# Nanobody swaps against a viral KTSC domain protein

The target is a viral protein containing a KTSC domain, and the sequence used here may be only one domain of it. Its binding site spans strands and neighbouring loops, mixing aromatic side chains with several arginines.

Target sequence: MNKQEILNEFRKKQYFAFSFQKADGSVRYALGTNDNEYISKYWNPSKEGGYEEPEDVVRYFDVDANAWRSFRVDRFISMEPY

Starting nanobody: EVQLVESGGGLVQAGDSLRLSCTASGRTSNIALTAWFRQAPGKEREFVSVIAKLDGSTDYADSVRGRFSISADSAKNTVYLQMNSLKPEDTAVYYCAVSDTDYEDLSYYKELYDHWGQGTQVTVSS

Co-folded model of the target and the binder:
Amino acid sequence: MNKQEILNEFRKKQYFAFSFQKADGSVRYALGTNDNEYISKYWNPSKEGGYEEPEDVVRYFDVDANAWRSFRVDRFISMEPY
Amino acid sequence: EVQLVESGGGLVQAGDSLRLSCTASGRTSNIALTAWFRQAPGKEREFVSVIAKLDGSTDYADSVRGRFSISADSAKNTVYLQMNSLKPEDTAVYYCAVSDTDYEDLSYYKELYDHWGQGTQVTVSS
């Protein structure tokens, strides 16, 4: 899947499960969220000008870590049941 | 906002050690990565070392691996860079920087860091 296809899957639900290969080669089964009320308990956006995210990376708010994590687009495995 | 203050720079001789400190204040809960970069005169700012908040994992530029060590004291919101066996080539302004996202093996890209300190000068004479 390309980056836009992954992001489209993530937008279908407020909470979404998926899997990817981490940099160390192990697989992470992740639960991400788009729920701004949940995210705001742990993180607040910066008011400063933007930083550029690489095209080959997706970041997501990880519910198990309560923090932003990321994965490379070419290391995405699949959406998971949730 | 996050504010970062570096300290510990100075003038030393080759073979000496220094320890740099980076103390964060403000919205420190947003920090996922803390990194050191350095910039020598006439050169691009380059990656030195990084530490991840969630699991404490570290990485280093090849030029400093084995000589420099990064560590954190979460109680003080402070990250340290221990620099041993200093060489004249290590002369630079050293900057700390933070990111709100753990970019794993991409953490050496300076563009992924959204807050920077003012820098501290390290000068190593031969």
């Amino acid at each position: 899947m390309n980056k836009q296809e992954i992001l489209n899957e993530f937008r279908k639900k407020q909470y979404f499960a998926f899997s990817f290969q981490k940099a160390d080669g192990s697989v992470r089964y992740a639960l991400g969220t788009n729920d701004n009320e949940y995210i705001s308990k742990y993180w607040n956006p910066s008011k400063e000008g933007g930083y550029e995210e690489p095209e080959d990376v997706v970041r997501y708010f990880d519910v198990d870590a309560n923090a932003w994590r990321s994965f490379r687009v070419d290391r995405f495995i699949s959406m998971e049941p949730y | 906002e996050v504010q970062l203050v570096e300290s510990g720079g100075g003038l030393v001789q080759a073979g000496d050690s220094l320890r740099l400190s980076c103390t964060a204040s403000g919205r420190t809960s947003n920090i996922a990565l803390t990194a050191w970069f350095r910039q020598a005169p006439g050169k691009e700012r380059e990656f030195v070392s990084v530490i991840a908040k969630l699991d404490g994992s570290t990485d280093y530029a090849d030029s400093v691996r084995g000589r420099f060590s990064i560590s954190a004291d979460s109680a003080k919101n402070t990250v340290y860079l221990q620099m041993n066996s200093l060489k004249p080539e290590d002369t630079a302004v050293y900057y700390c920087a933070v990111s709100d996202t753990d970019y794993e093996d991409l953490s050496y890209y300076k563009e992924l860091y959204d807050h920077w300190g003012q820098g501290t000068q390290v000068t190593v004479s031969s």

All structures and binding effects described here are computed, and none has been measured. Residues are numbered sequentially along each chain, without an antibody numbering scheme. Every swap is in the binder, and each variant is built on and compared with the incumbent, the best design so far.

## Asp100→Glu and Thr101→Ala

In the binder's CDR3 loop, Asp100 hydrogen-bonds to target Trp43 and Tyr51 and forms a salt bridge with Arg59. Thr101 hydrogen-bonds to the same arginine and rests against target Trp68 and Arg69. Predicted binding is far weaker with these swaps. The variant cannot be placed reliably; a longer acid may overshoot its partners while alanine leaves a gap.

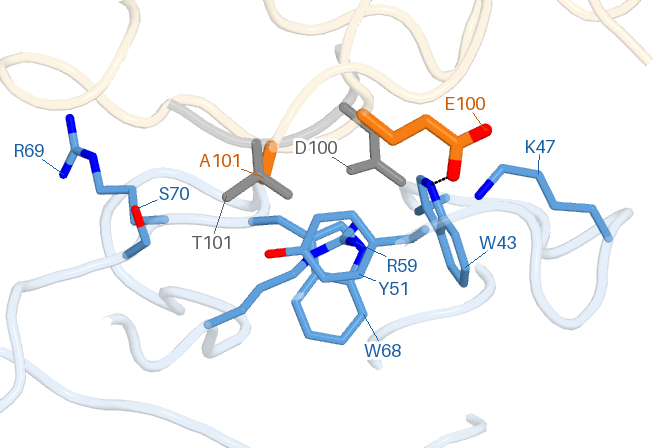
Asp100→Glu and Thr101→Ala near target Trp43, Arg59 and Trp68, with old side chains gray, new ones orange and target residues blue. Throughout, dashed lines are the polar contacts of just the one model drawn; some don't hold up in repeat predictions, and the text doesn't count them.

## Thr101→Val and Tyr109→Arg

Thr101 sits among target Arg59, Trp68 and Arg69, while Tyr109, also in CDR3, has no lasting partner. Predicted binding is stronger, and this variant becomes the incumbent. Valine keeps threonine's shape and neighbours without the hydrogen bond. Arg109 forms a salt bridge with target Asp56, despite lying near Arg72. Binder Glu104 also pairs with target Arg28, while Asp100 loses its bridge to Arg59. The new charge pairs may explain the gain, but neither swap is isolated.

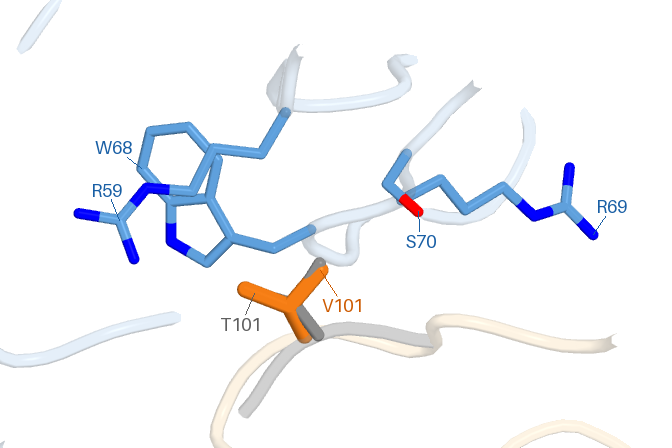
Thr101→Val beside target Arg59, Trp68 and Arg69.

## Leu54→Ile and Asp102→Thr

Leu54 in CDR2 touches target Ala65, and Asp102 in CDR3 makes a backbone-to-backbone hydrogen bond with target Trp68. The pair gives much weaker predicted binding. Both contacts survive, and Thr102 adds backbone bonding to target Ser70, so the contacts do not explain the loss.

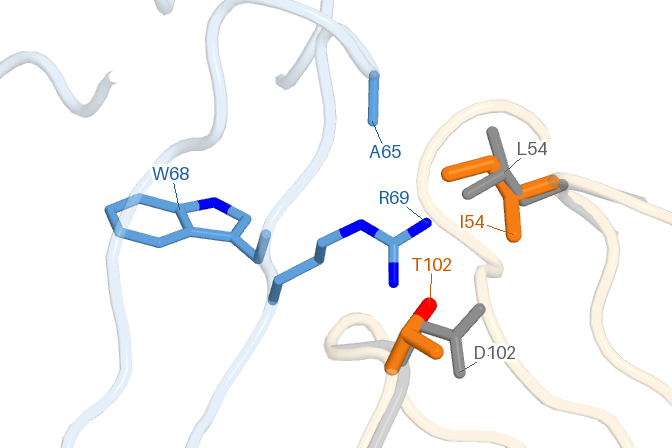
Leu54→Ile and Asp102→Thr near target Ala65, Trp68 and Arg69.

## Tyr103→Asp and Arg109→Tyr

CDR3's Tyr103 lies against target Val57 and Ser70, and Arg109 pairs with target Asp56. Binding is predicted to be far weaker. No dependable arrangement emerges, perhaps because the variant gives up a salt bridge while putting a charge beside nonpolar Val57.

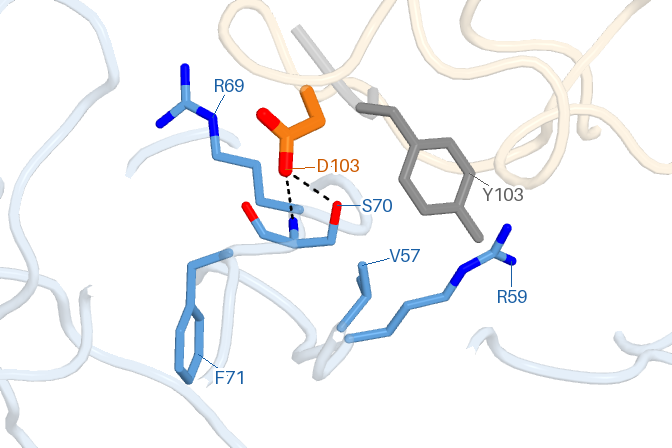
Tyr103→Asp near target Val57, Arg59 and Ser70.

## Tyr103→Phe

This swap removes only the hydroxyl from the ring that meets target Val57 and Ser70. Predicted binding weakens. Phenylalanine keeps both neighbours and adds target Tyr51, and binder Glu104 gains a salt bridge with Arg69. The contacts give no clear cause, though the position may prefer a polar group.

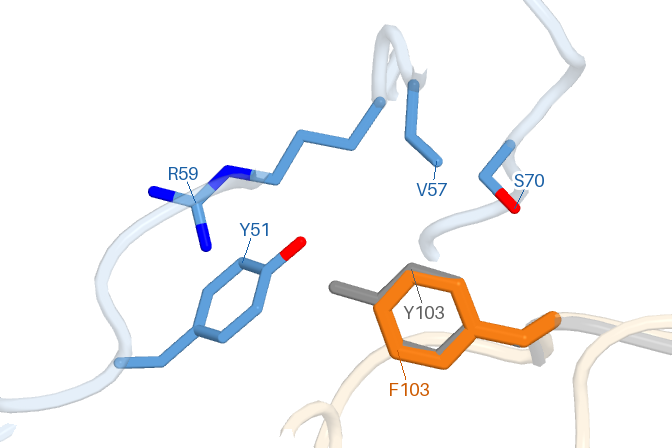
Tyr103→Phe among target Tyr51, Val57 and Ser70.

## Leu54→Glu

Leu54 makes a nonpolar contact with target Ala65. With glutamate there, predicted binding is weaker. Glu54 forms salt bridges with target Arg28 and Arg69, but the Ala65 contact goes, as does binder Leu106's contact with Arg72. Exposed charge pairs must compete with water and may not repay the lost packing.

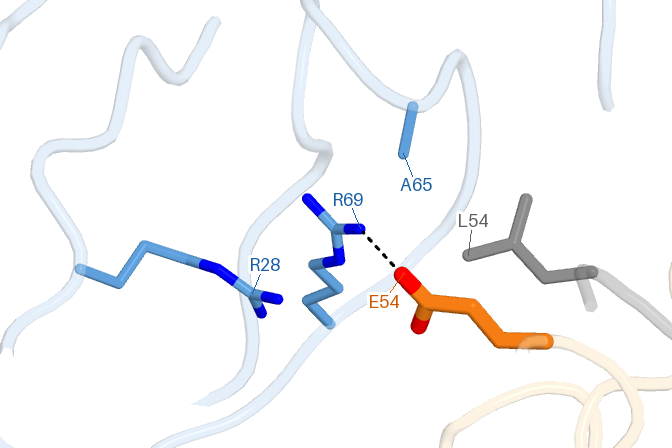
Leu54→Glu near target Arg28, Ala65 and Arg69.

## Asp100→Glu and Leu112→Ile

Asp100 lies against target Trp43 and hydrogen-bonds to it, while Leu112 in CDR3 covers target Pro54. These conservative swaps leave predicted binding much weaker. Glu100 only grazes Trp43 and Trp68, and Ile112 scarcely reaches Pro54. Length and branching seem to matter even when the chemistry is preserved.

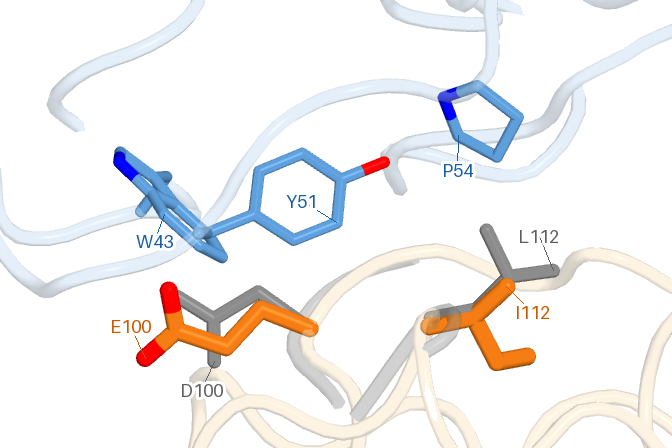
Asp100→Glu and Leu112→Ile near target Trp43, Tyr51 and Pro54.

## Asn30→Met and Ala32→Gln

In CDR1, Asn30 touches target Trp43 and Asn44 and hydrogen-bonds to the latter's backbone; Ala32 has no consistent contact. The result is stronger predicted binding, so both swaps join the incumbent. Met30 gives up the hydrogen bond but extends along the target loop to Pro45, and Gln32 reaches target Ala67. Binder Leu54 also meets Arg69. The longer, flexible side chains probably cover more surface, though their separate contributions are unknown.

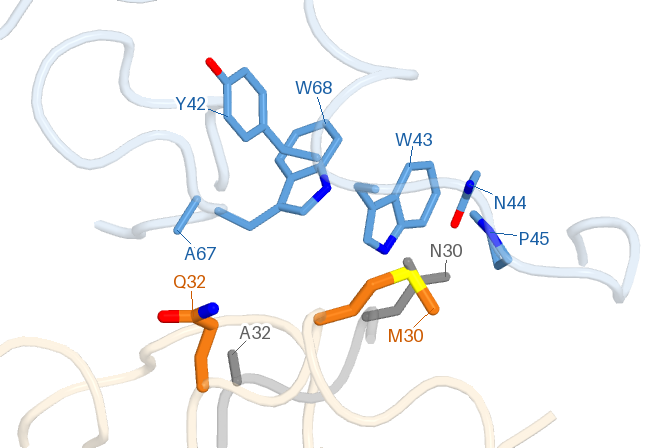
Asn30→Met and Ala32→Gln beside target Trp43, Asn44, Pro45 and Ala67.

## Asp100→Thr and Arg109→Lys

Asp100 hydrogen-bonds to target Trp43, and Arg109 bridges to target Asp56. Predicted binding falls sharply. Thr100 only brushes Trp43 and Trp68, Lys109 finds no stable partner, and binder Glu104 loses its bridge to Arg28. Keeping the positive charge does not preserve the Asp56 pairing here, possibly because lysine lacks arginine's reach and broad tip.

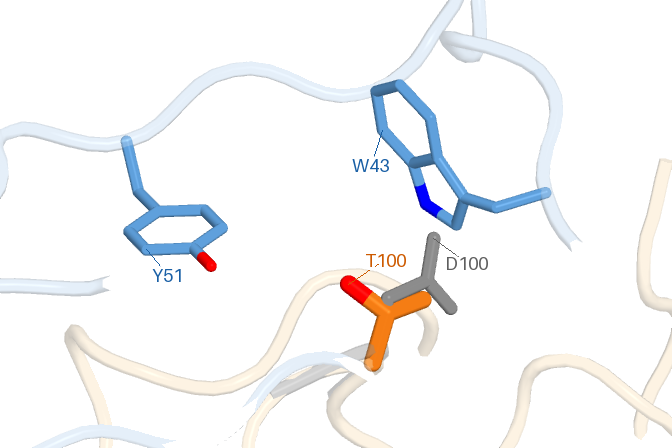
Asp100→Thr near target Trp43 and Tyr51.

## Leu54→Phe and Tyr103→Pro

Leu54 now touches target Ala65, Ala67 and Arg69, while Tyr103 meets Val57 and Ser70. This variant is far weaker in predicted binding. Its placement is uncertain: proline could distort CDR3, and phenylalanine could crowd leucine's space.

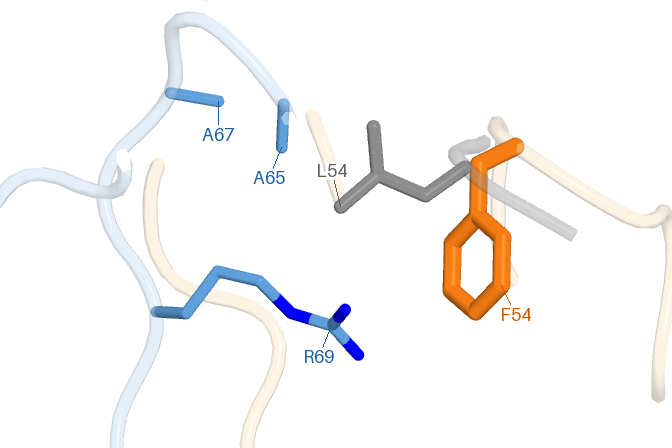
Leu54→Phe near target Ala65, Ala67 and Arg69.

## Val101→Thr and Leu106→Asn

Val101 nestles among target Arg59, Trp68 and Arg69, and Leu106 in CDR3 lies against target Val57 and Arg72. Predicted binding is essentially unchanged, and the incumbent stays. Thr101 restores the hydrogen bond to Arg59, and binder Asp100 regains its salt bridge there, while Asn106 largely loses contact. Gains and losses may cancel, so valine is not clearly preferable to threonine.

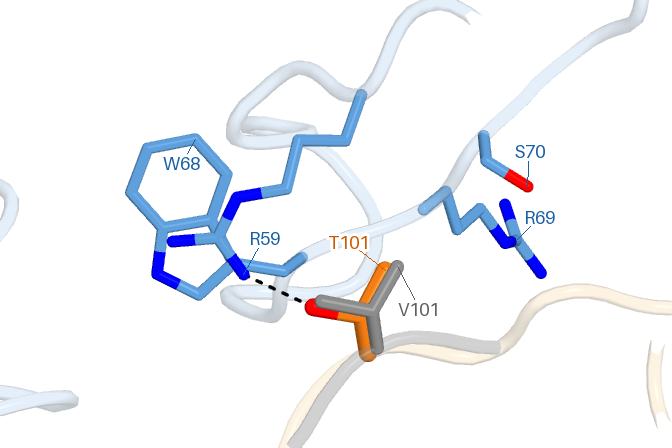
Val101→Thr beside target Arg59, Trp68 and Arg69.

## Met30→Tyr and Gln32→Asp

Met30 runs along target Trp43, Asn44 and Pro45, and Gln32 touches target Ala67. The swaps make predicted binding much weaker, with no trustworthy complex to inspect. A rigid ring may fit the loop poorly, and a short acid is an unlikely partner for alanine.

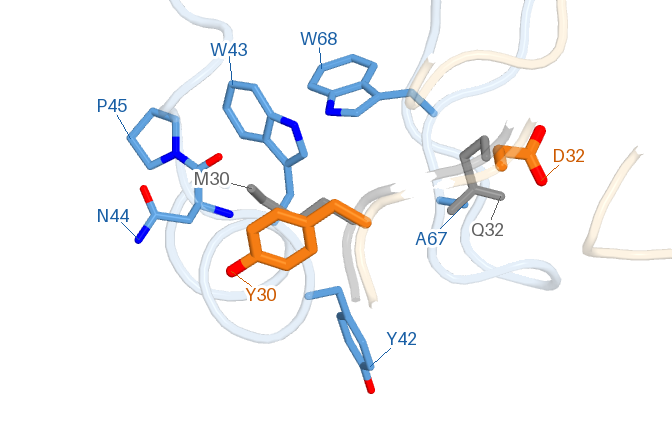
Met30→Tyr and Gln32→Asp near target Trp43, Asn44, Pro45 and Ala67.

## Tyr103→Asp and Asp105→Arg

Tyr103 contacts target Val57 and Ser70; Asp105 in CDR3 touches target Ala23 and forms a salt bridge with Arg75. Binding is predicted to weaken greatly. The binder has no well-defined position. Reversing the charge opposite Arg75 should be repulsive, although Asp103 may contribute too.

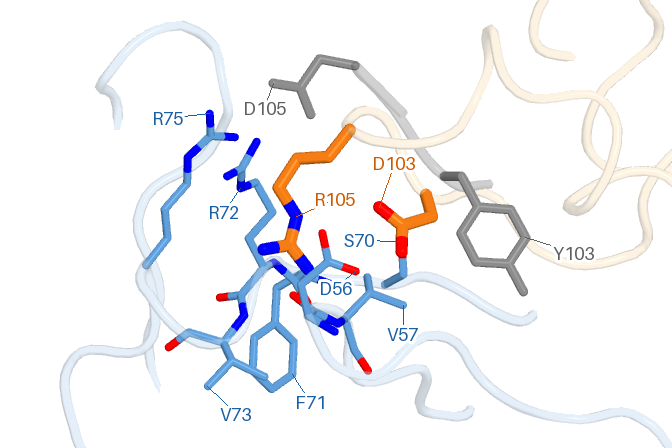
Tyr103→Asp and Asp105→Arg, laid onto the earlier design's pose, near target Val57, Ser70 and Arg75.

## Met30→Lys and Asp100→Tyr

Met30 and Asp100 both contact target Trp43, with methionine continuing to Asn44 and Pro45. Far weaker predicted binding follows. Lys30 makes only glancing contact with the loop, and Tyr100 leaves Trp43, merely skimming Trp68. Loosening both holds on the tryptophan is a plausible cause.

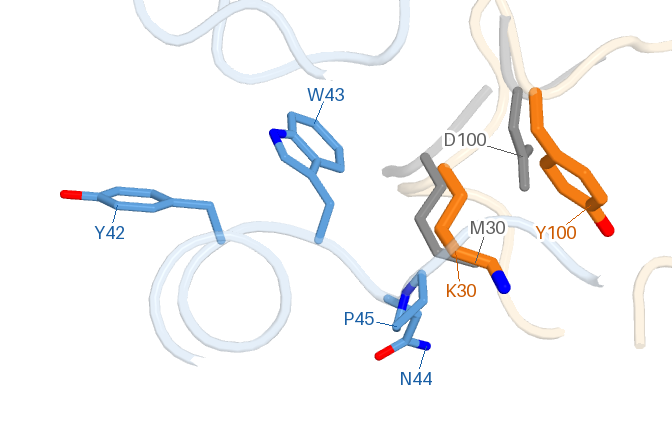
Met30→Lys and Asp100→Tyr near target Trp43, Asn44 and Pro45.

## Asp100→Tyr

Here only Asp100, the hydrogen-bond partner of target Trp43, changes. Predicted binding is weaker. Tyr100 again loses Trp43 and hardly reaches Trp68, suggesting that a small acceptor suits this spot better than a ring. The milder loss implies that Lys30 added to the previous variant's cost.

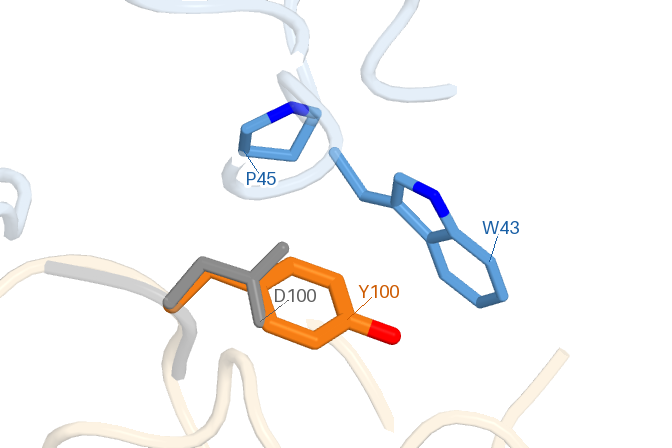
Asp100→Tyr near target Trp43 and Pro45.

## Val101→Glu and Tyr103→Asn

Val101 fits against target Arg59, Trp68 and Arg69, with Tyr103 nearby on Val57 and Ser70. Together the swaps give far weaker predicted binding. No convincing placement is found. Glutamate may be too long and polar for valine's space despite the flanking arginines, but this pair alone cannot assign the loss.

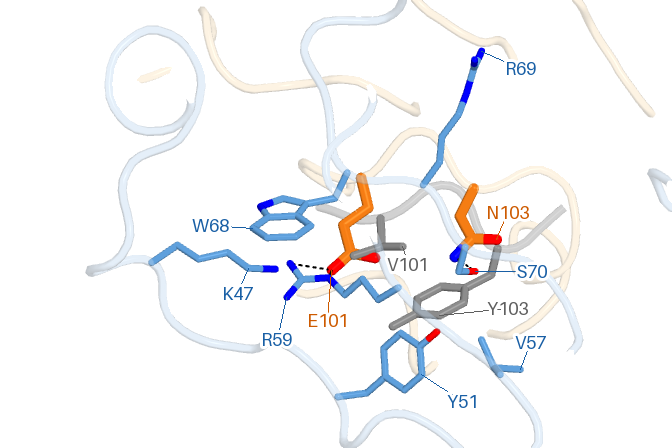
Val101→Glu and Tyr103→Asn among target Val57, Arg59, Trp68, Arg69 and Ser70.

## Asp100→Tyr and Asp114→Ser

Asp100 bonds to target Trp43, whereas Asp114 in CDR3 only skirts target Tyr51. Predicted binding comes out weaker. Tyr100 does touch Trp43 this time, without a hydrogen bond, and Ser114 has no regular partner. Binder Met30 shifts from target Asn44 and Pro45 toward Tyr42, so accommodating the ring may displace CDR1.

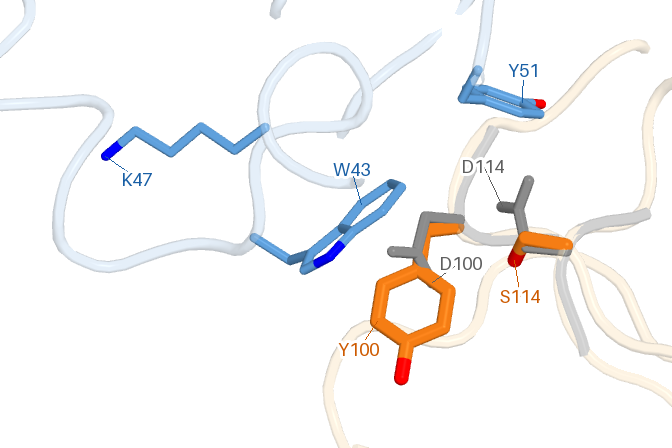
Asp100→Tyr and Asp114→Ser near target Trp43, Lys47 and Tyr51.

## Tyr103→Asn

Tyr103, lying against target Val57 and Ser70, is replaced on its own. Predicted binding is stronger, and the variant becomes the incumbent. Asn103 hydrogen-bonds to Ser70. Binder Glu104 gains a salt bridge with target Arg69 and Asp105 bonds to the backbone of Ala23, although Leu54 and Val101 lose some packing. A small, neutral amide probably lets CDR3 settle while supplying polarity that phenylalanine lacks. This also points to Glu101 as the liability in the earlier pairing.

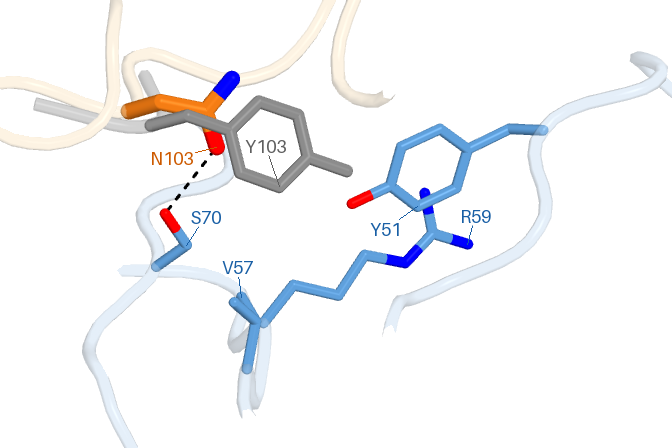
Tyr103→Asn near target Val57, Arg59 and Ser70.

## The resulting design

The best design carries Asn30→Met, Ala32→Gln, Thr101→Val, Tyr103→Asn and Tyr109→Arg. Its predicted binding is far stronger than that of the starting nanobody, and its interface is modelled with confidence.

Final nanobody: EVQLVESGGGLVQAGDSLRLSCTASGRTSMIQLTAWFRQAPGKEREFVSVIAKLDGSTDYADSVRGRFSISADSAKNTVYLQMNSLKPEDTAVYYCAVSDVDNEDLSYRKELYDHWGQGTQVTVSS

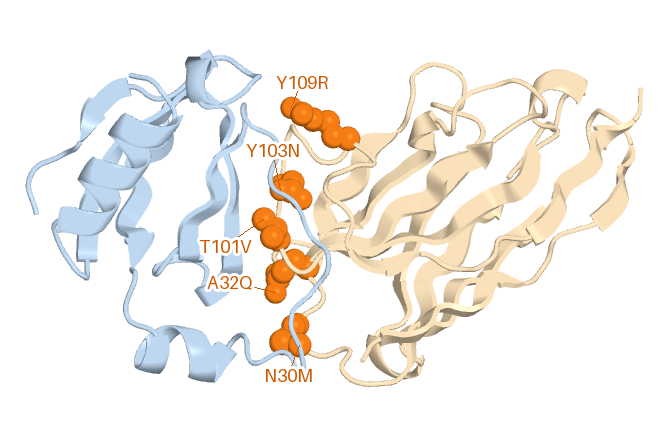
The whole final complex, with the target pale blue, the binder pale orange and the side chains that differ from the start as orange spheres.

## What this target wants

The predictions favor an interface carried mainly by CDR3. They keep a short acid at binder position 100 against target Trp43, a compact valine or threonine at 101 against Trp68 and Arg69, and a neutral amide at 103 for Ser70. Binder Asp102 holds the backbone of Trp68. Around this core, charges are complementary: binder Glu104 faces Arg28 and Arg69, Asp105 faces Arg75, and Arg109 faces Asp56.

The favored supporting contacts are flexible Met30 along target Trp43 to Pro45, Gln32 and Leu54 at target Ala67, and Leu112 over target Tyr51 and Pro54.

Single swaps argue against glutamate at binder position 54, tyrosine at 100 and phenylalanine at 103. Paired swaps, with less certain attribution, warn against other replacements of Asp100, acids at 101 or 103, lysine or tyrosine at 30, and disrupting the charge pairs at 105 and 109. Although the site is rich in arginine, the predictions favor acids only where they fit, and extra salt bridges alone do not ensure stronger predicted binding.